An arginine on a helix of the target, UMP-CMP kinase, reaches toward a methionine and two aspartates of the binder. It belongs to a site rich in positive charge, with nonpolar side chains and exposed backbone in between. The binder is a helical minibinder of 80 residues. All structures and outcomes here are computed, and none is measured in an experiment.

Target sequence: MAKPKVIFVLGAPGAGKGTQCQKIVDNFGYVHLSAGDLLREERAKPDSKYGELIETYIREGKIVPVEITCSLLENAMKKSGKEKFLIDGFPRNQNNLDGWNKTLADNVKLLFVLFFDCPKEVCVDRCLGRGAAGSGRSDDNMQSLEKRFNTFTQETQPIVKYYEERGLVRNIDATKAPEDVFGRVKEVFTEVEAGGDF

Starting binder: SEEERERERVEGVLEMFEKEIRDIMDEYDDGTISKEEMLQYMKAIFKHFVYVIKNSIFFEEYYEKGKKFYDEVVSKYLNQ

Here is the predicted structure of the unmutated complex.
């Protein structure tokens, strides 16, 4: 059987990654897999030992073991009977990358990483609103969004750099309006569809 | 028309809001962020959503849609 073909979709907080994933699915028919959705779905199953284990890790404030996430991704790809996948929001950190490389990387063909690039200032502005001084914004909200972006910078951006060094990143300028961003995304996927494998 | 374009704009804002909330949920559900962080981030995103639509002629309709979505998501996690 041919190996599944995978595209990782990553982006800074507020970059609009989810909107673009939906547009790709709608226009090119890739199968969208979200690691978060798979974890939530597994937790909802009445007889799942993985579901019970996931619930325990989350309740205890611990990172879900990457082996569970990779198993859910692999099973979803096999169950679909399809060939091409967008994996949304994974790998998000070094633990994810290491587990992927240890368990599943040899069983798929990674086509590229689609990265929605957005400077911190733009991302923060999208989350808090331009001109938010005196408009109901609180210091707690600013600190929270700064923390979320700093976590992305510390945890996820090294993953993007890892793939970039290997020539596997397609960088998308996510600072523009969603329609303009998709214009660039559409160019990338049209090339993929026209050229076959990379 | 201006009215059709404004409705399309506000619909797009709602969709972006919902997708961003989902991304925050994903970060919590894989253990990347705490429950408290998730709720703080979601609150900030909801406030931004309201701010962006507050002057729209469609404000009441889309506020109710966004509020319903937000409350449903938050209630799932407050009851854990």
């Amino acid at each position: 059987m041919a190996k599944p073909k995978v595209i990782f979709v990553l982006g800074a907080p507020g970059a609009g990654k989810g909107t673009q994933c939906q547009k790709i699915v709608d226009n090119f028919g890739y199968v969208h897999l979200s690691a978060g959705d798979l974890l939530r779905e597994e937790r909802a199953k009445p007889d799942s030992k993985y579901g019970e284990l996931i619930e325990t890790y989350i309740r205890e404030g611990k990172i879900v073991p990457v082996e569970i996430t990779c198993s859910l991704l692999e099973n979803a790809m096999k169950k679909s009977g399809k060939e091409k996948f967008l994996i949304d929001g994974f790998p998000r950190n070094q633990n994810n990358l290491d587990g992927w490389n240890k368990t599943l990387a040899d069983n798929v063909k990674l086509l590229f990483v689609l990265f929605f690039d957005c400077p911190k200032e733009v991302c923060v502005d999208r989350c808090l609103g331009r001109g938010a001084a005196g408009s109901g914004r609180s210091d707690d909200n600013m600190q929270s969004l700064e923390k979320r972006f700093n976590t992305f910078t510390q945890e996820t951006q090294p993953i993007v750099k890892y793939y970039e060094e290997r020539g596997l990143v397609r960088n998308i300028d996510a600072t523009k309006a969603p329609e303009d961003v998709f214009g660039r995304v559409k160019e990338v996927f049209t090339e993929v569809e026209a050229g076959g494998d990379f | 028309s201006e009215e059709e374009r404004e409705r399309e704009r506000v619909e797009g804002v709602l969709e972006m809001f919902e997708k961003e909330i989902r991304d925050i949920m994903d970060e919590y559900d894989d253990g990347t962020i705490s429950k408290e962080e998730m709720l703080q981030y979601m609150k900030a995103i909801f406030k931004h959503f309201v701010y962006v639509i507050k002057n729209s002629i469609f404000f009441e309709e889309y506020y109710e849609k966004g509020k319903k979505f937000y409350d449903e998501v938050v209630s799932k996690y407050l009851n854990q």

Each mutant is made from, and compared with, the parent sequence, meaning the best binder so far. Substitutions are always in the binder.

Binder Asp30 forms a salt bridge with target Arg92 and a backbone hydrogen bond with target Val64, while binder Gln40 hydrogen-bonds to target Ser144. What happens with Asp30Tyr and Gln40Leu together?

Prediction: The modelled interaction gets much weaker, and the mutant cannot be placed reliably on the target. A bulky ring may fit poorly at position 30, and leucine cannot make glutamine's hydrogen bond, but neither substitution can be blamed alone.

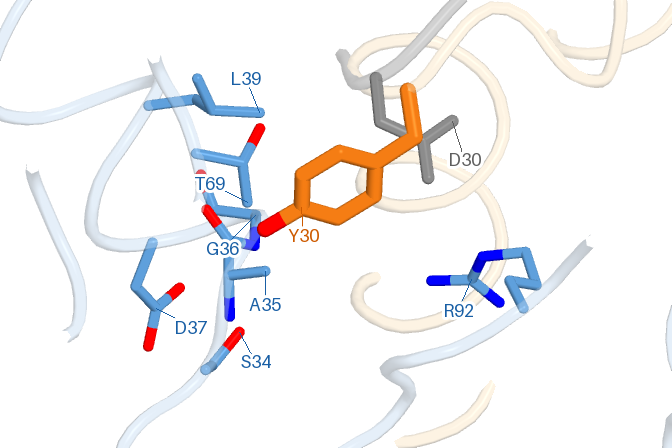
Asp30Tyr laid onto the parent's pose near target Leu39 and Arg92, with the old side chain gray, the new one orange and target residues blue. In every panel, a dashed line is a polar contact in that particular model; the discussion ignores those that don't recur across predictions.

Binder Thr32, in a loop, rests against target Arg92. Tyr41, on the binder's second helix, touches target Ser144 and Arg148 and hydrogen-bonds to the latter's backbone. How do Thr32Phe and Tyr41Ile fare?

Prediction: The pair is predicted to be very harmful, leaving no dependable binding arrangement. Crowding at the loop, loss of the tyrosine's reach, or both could be responsible.

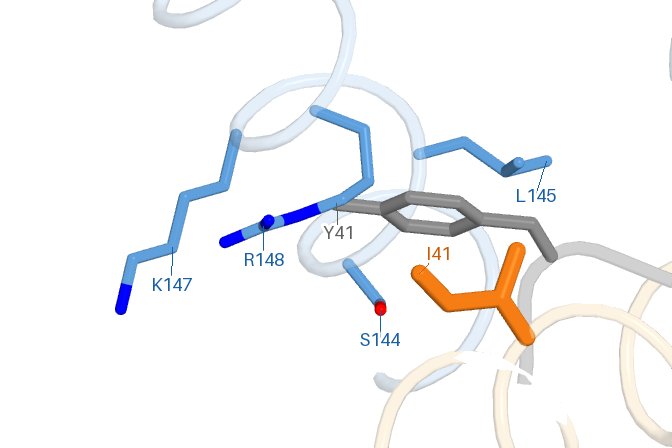
Tyr41Ile beside target Ser144, Lys147 and Arg148.

Met25, on the binder's first helix, lies against target Arg40. What does Met25Glu do?

Prediction: The modelled interface improves greatly, and this mutant becomes the parent sequence. Glu25 forms salt bridges with target Arg40 and Arg43, so matching their charge is the likely benefit. The binder also shifts, bringing its Arg22 against target Arg40 and giving up contacts with target Lys17, Gly18 and Thr19.

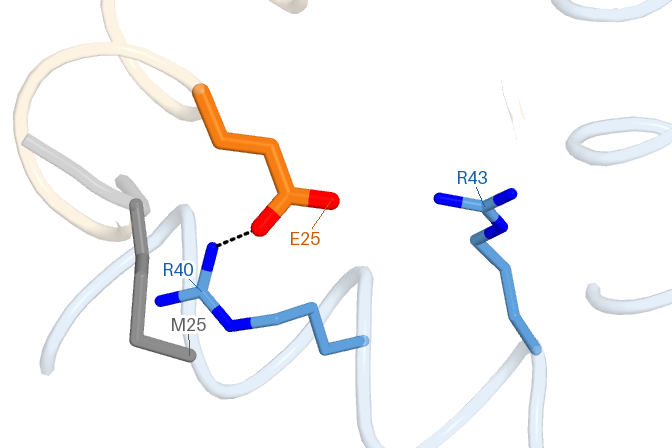
Met25Glu with target Arg40 and Arg43.

Val52, on the binder's second helix, only grazes target Ala132. What is the effect of Val52Ile?

Prediction: The substitution is predicted to be harmless but brings no gain, so Val52 stays. Isoleucine finds no lasting contact, which suggests that its extra carbon lies outside the interface.

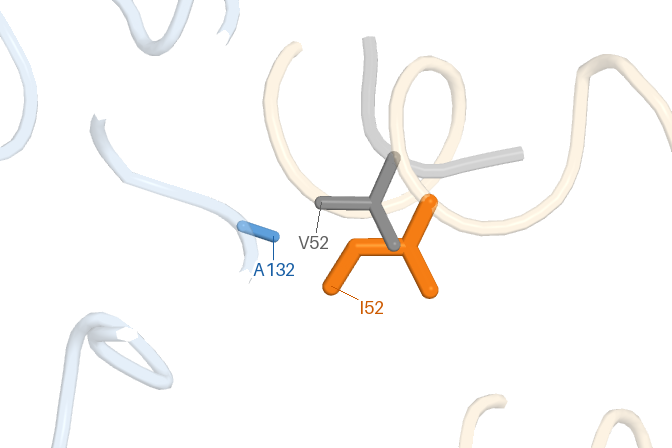
Val52Ile near target Ala132.

Binder Glu25 pairs with target Arg40 and Arg43. How does the complex respond to Glu25Lys?

Prediction: Lysine is predicted to destabilize the complex severely, and no trustworthy pose emerges. Its positive charge is probably repelled by both arginines. That fits the order at this position: negative glutamate first, neutral methionine next, and lysine unable to hold a pose.

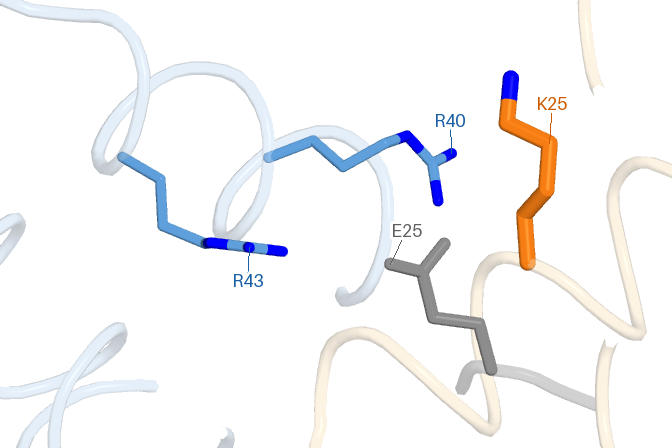
Glu25Lys with target Arg40 and Arg43.

His48, on the binder's second helix, sits against target Leu128 and Asn141. What follows from His48Gln?

Prediction: The modelled interaction gets weaker, so histidine is kept. Glutamine still touches target Leu128 and hydrogen-bonds to its backbone, but loses Asn141. Elsewhere, binder Glu37 gains a salt bridge to target Lys147 while binder Glu25 loses its bridge to target Arg43. A flat ring may fill this spot better than a flexible amide.

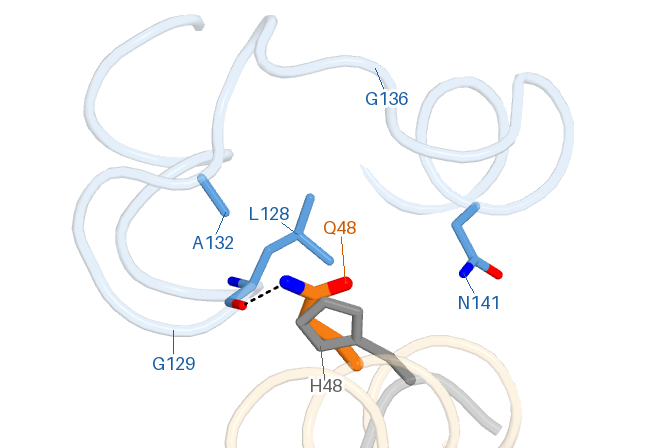
His48Gln among target Leu128, Gly129 and Asn141.

At the end of the binder's first helix, Asp29 makes a backbone hydrogen bond with target Val64, and Asp30 has a salt bridge to target Arg92 and a backbone hydrogen bond to target Asn93. What comes of Asp29Leu with Asp30Gly?

Prediction: Together they are predicted to stabilize the complex greatly, and both enter the parent sequence. Leu29 nestles against target Leu39, and the Gly30 backbone hydrogen-bonds to target Asn96. Binder Tyr28 now meets target Ile58 and Ile63 and bonds to the backbone of target Lys62. Leucine may supply nonpolar packing while glycine lets the helix end settle, outweighing the lost salt bridge, though their shares cannot be separated.

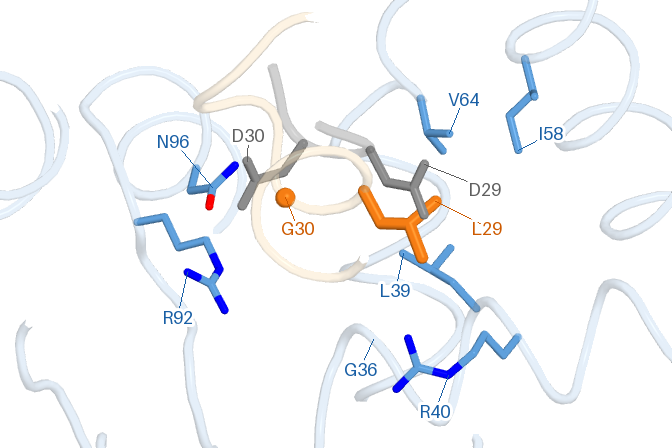
Asp29Leu and Asp30Gly with target Leu39, Val64, Arg92 and Asn96.

The binder's C-terminal residue, Gln80, brushes target Arg59. How does Gln80Asp compare?

Prediction: The modelled interaction is about as strong as before, and the parent sequence stands. Aspartate makes no stable contact despite the nearby arginine, perhaps because the chain end is too mobile to hold a salt bridge.

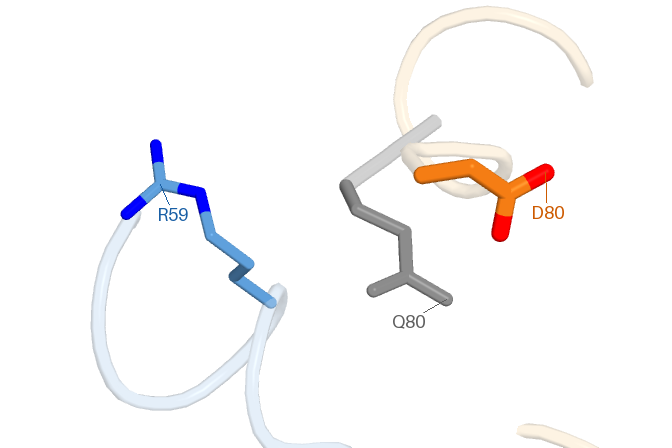
Gln80Asp near target Arg59.

Binder Tyr41 now lies across target Ser144, Lys147 and Arg148. What happens with Tyr41Val?

Prediction: The modelled interface deteriorates, and tyrosine stays. Valine reaches only target Ser144, and a new salt bridge from binder Glu37 to target Lys147 does not compensate. The large ring probably matters because it covers the hydrocarbon stems of the lysine and arginine.

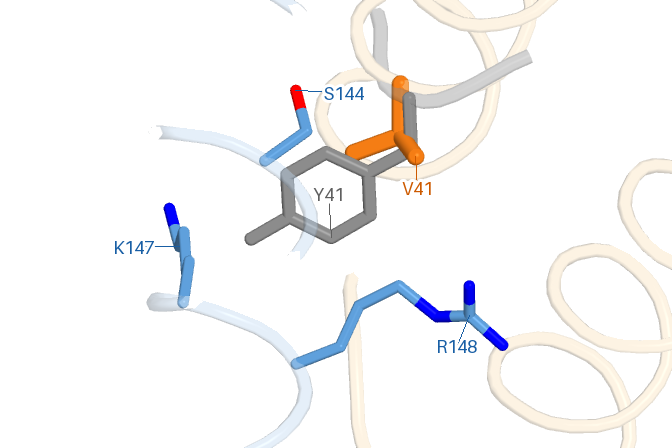
Tyr41Val beside target Ser144, Lys147 and Arg148.

Glu20, on the binder's first helix, has only a glancing contact with target Cys127, while Lys35, on its second, hydrogen-bonds to the backbone of target Ile58. What do Glu20Ser and Lys35Ser do?

Prediction: The pair is predicted to be neutral and is not carried forward. Ser20 has no persistent partner, and Ser35 only skims target Gly61. Binder Tyr28 gains packing against target Lys62, while binder Glu25 loses its bridge to target Arg43. Neither long side chain seems essential.

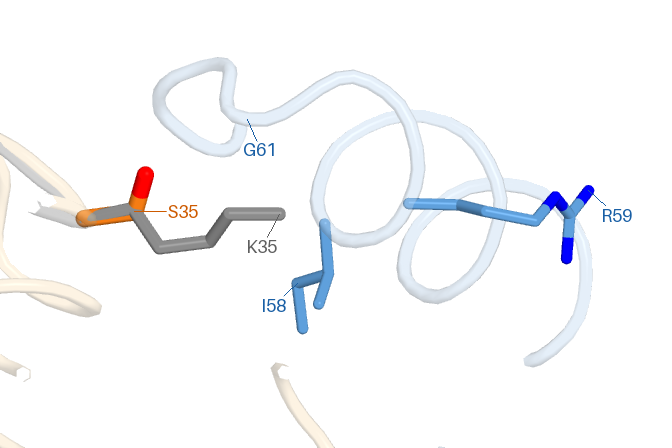
Lys35Ser near target Ile58, Arg59 and Gly61.

Binder Glu20 and Ile45 lightly touch target Cys127 and Asn141, respectively. How does a mutant with Glu20Arg and Ile45Val fare?

Prediction: The modelled interface is neither better nor worse, so the parent sequence remains. Arg20 lies against target Cys127 and hydrogen-bonds to the backbones of target Arg126 and Cys127, while Val45 stays marginal. The new bonds may be offset by the loss of one between binder Lys76 and target Arg43, but the contacts do not settle this.

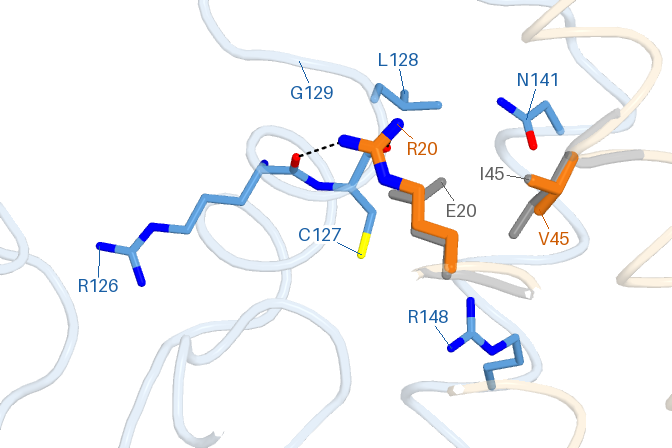
Glu20Arg and Ile45Val with target Arg126, Cys127 and Asn141.

On the binder's second helix, Ala44 rests on target Asp140 and Ile45 just reaches target Asn141. What is the effect of Ala44Asn with Ile45Ala?

Prediction: The modelled interaction gets stronger, and both substitutions join the parent sequence. Asn44 contacts target Asp140 and Asn141 and hydrogen-bonds to target Ser144, while the Ala45 backbone bonds to target Asn141. An amide plausibly suits this polar patch, and a smaller neighbor may allow a closer approach, though neither is tested alone.

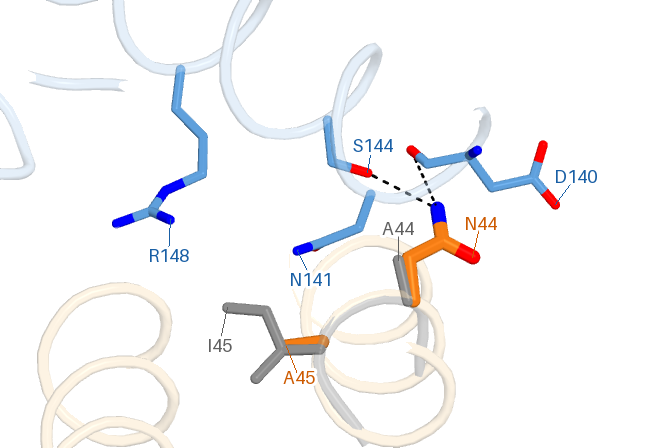
Ala44Asn and Ile45Ala with target Asp140, Asn141 and Ser144.

Met16, on the binder's first helix, touches target Gly129. Binder His48 hydrogen-bonds to the backbone of target Leu128 and leans on target Asn141. What results from Met16Trp and His48Phe?

Prediction: The predicted stability of the complex hardly changes, and neither is adopted. Trp16 only grazes target Cys127, Phe48 sits against target Ala132 and Asn141, and the hydrogen bonds from binder positions 45 and 48 disappear. Alongside the glutamine mutant, this suggests that a ring at 48 counts for more than a hydrogen bond, although Trp16 clouds the comparison.

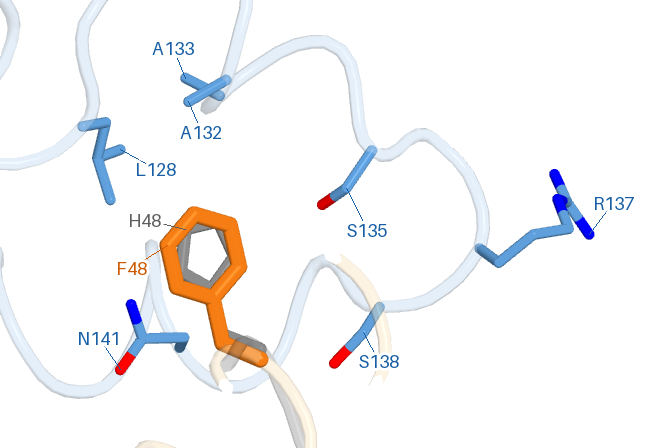
His48Phe among target Leu128, Ala132 and Asn141.

Binder Leu29 presses against target Leu39, and binder Gln80 hovers by target Ile58, Arg59 and Glu60. What happens with Leu29Val and Gln80Glu?

Prediction: These are predicted to be harmless, with no advantage over the parent sequence, which is kept. Valine preserves the contact with target Leu39, and Glu80 has no regular partner. Binder Tyr28 loses contacts with target Ile58 and Lys62, while others form, including binder Asp26 with target Gly36. A smaller nonpolar side chain apparently serves at 29.

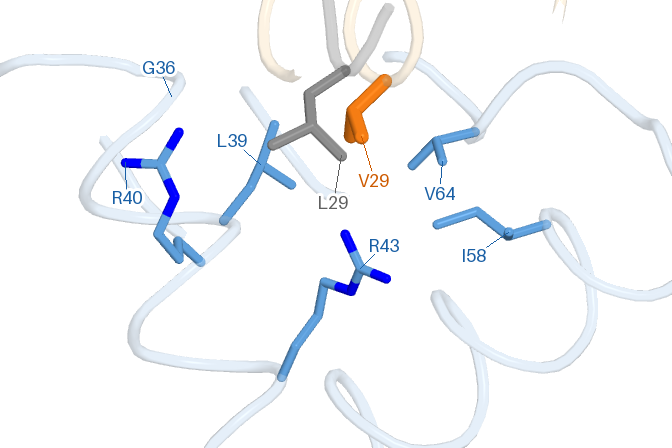
Leu29Val with target Leu39, Ile58 and Val64.

Binder Asn44 touches target Asp140 and Asn141 and hydrogen-bonds to target Ser144, while binder Gln80 remains at the fringe near target Arg59. How do Asn44His and Gln80Ala compare?

Prediction: The modelled interaction holds about level, and the parent sequence is unchanged. Histidine reproduces asparagine's contacts, probably because it offers similar hydrogen-bonding groups, although binder Ala45 loses its bond to target Asn141. Ala80 makes no consistent contact.

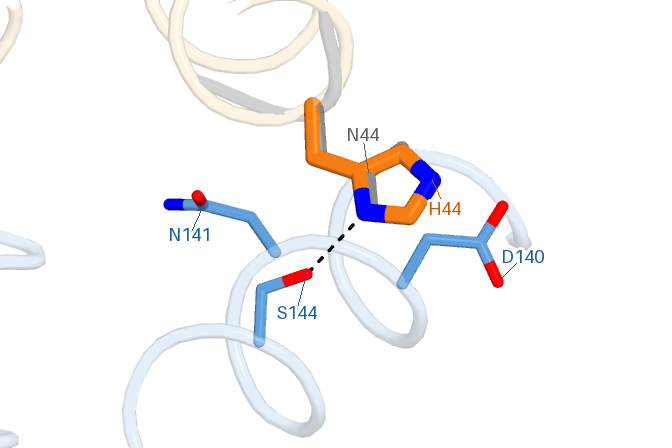
Asn44His with target Asp140, Asn141 and Ser144.

The best design overall carries Met25Glu, Asp29Leu, Asp30Gly, Ala44Asn and Ile45Ala. Its interface is modelled with confidence, and its predicted interaction is far stronger than that of the starting binder.

Final binder: SEEERERERVEGVLEMFEKEIRDIEDEYLGGTISKEEMLQYMKNAFKHFVYVIKNSIFFEEYYEKGKKFYDEVVSKYLNQ

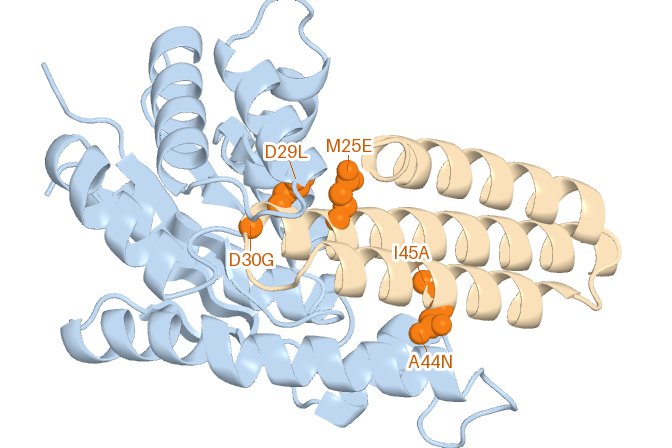
The whole final complex, with the target pale blue, the binder pale orange and the side chains that differ from the start as orange spheres.

Against this target, the predictions favor an acidic first helix. Glutamate at binder position 25, facing target Arg40, has the clearest support, and in the final model binder Asp26 also pairs with Arg40 while binder Glu27 pairs with target Arg148. At the end of that helix they favor leucine or valine at 29, against target Leu39, combined with glycine at 30.

On the binder's second helix, they favor tyrosine at 41 across target Lys147 and Arg148, asparagine or histidine at 44 bonding to target Ser144 together with alanine at 45, and a ring at 48 beside target Asn141. Binder positions 16, 20, 35, 52 and 80 appear tolerant of the substitutions tried. The predictions argue against a positive charge at 25, a short branched side chain at 41 and glutamine at 48. Bulky aromatics at 30 and 32 are also suspect, though each appears only alongside another substitution.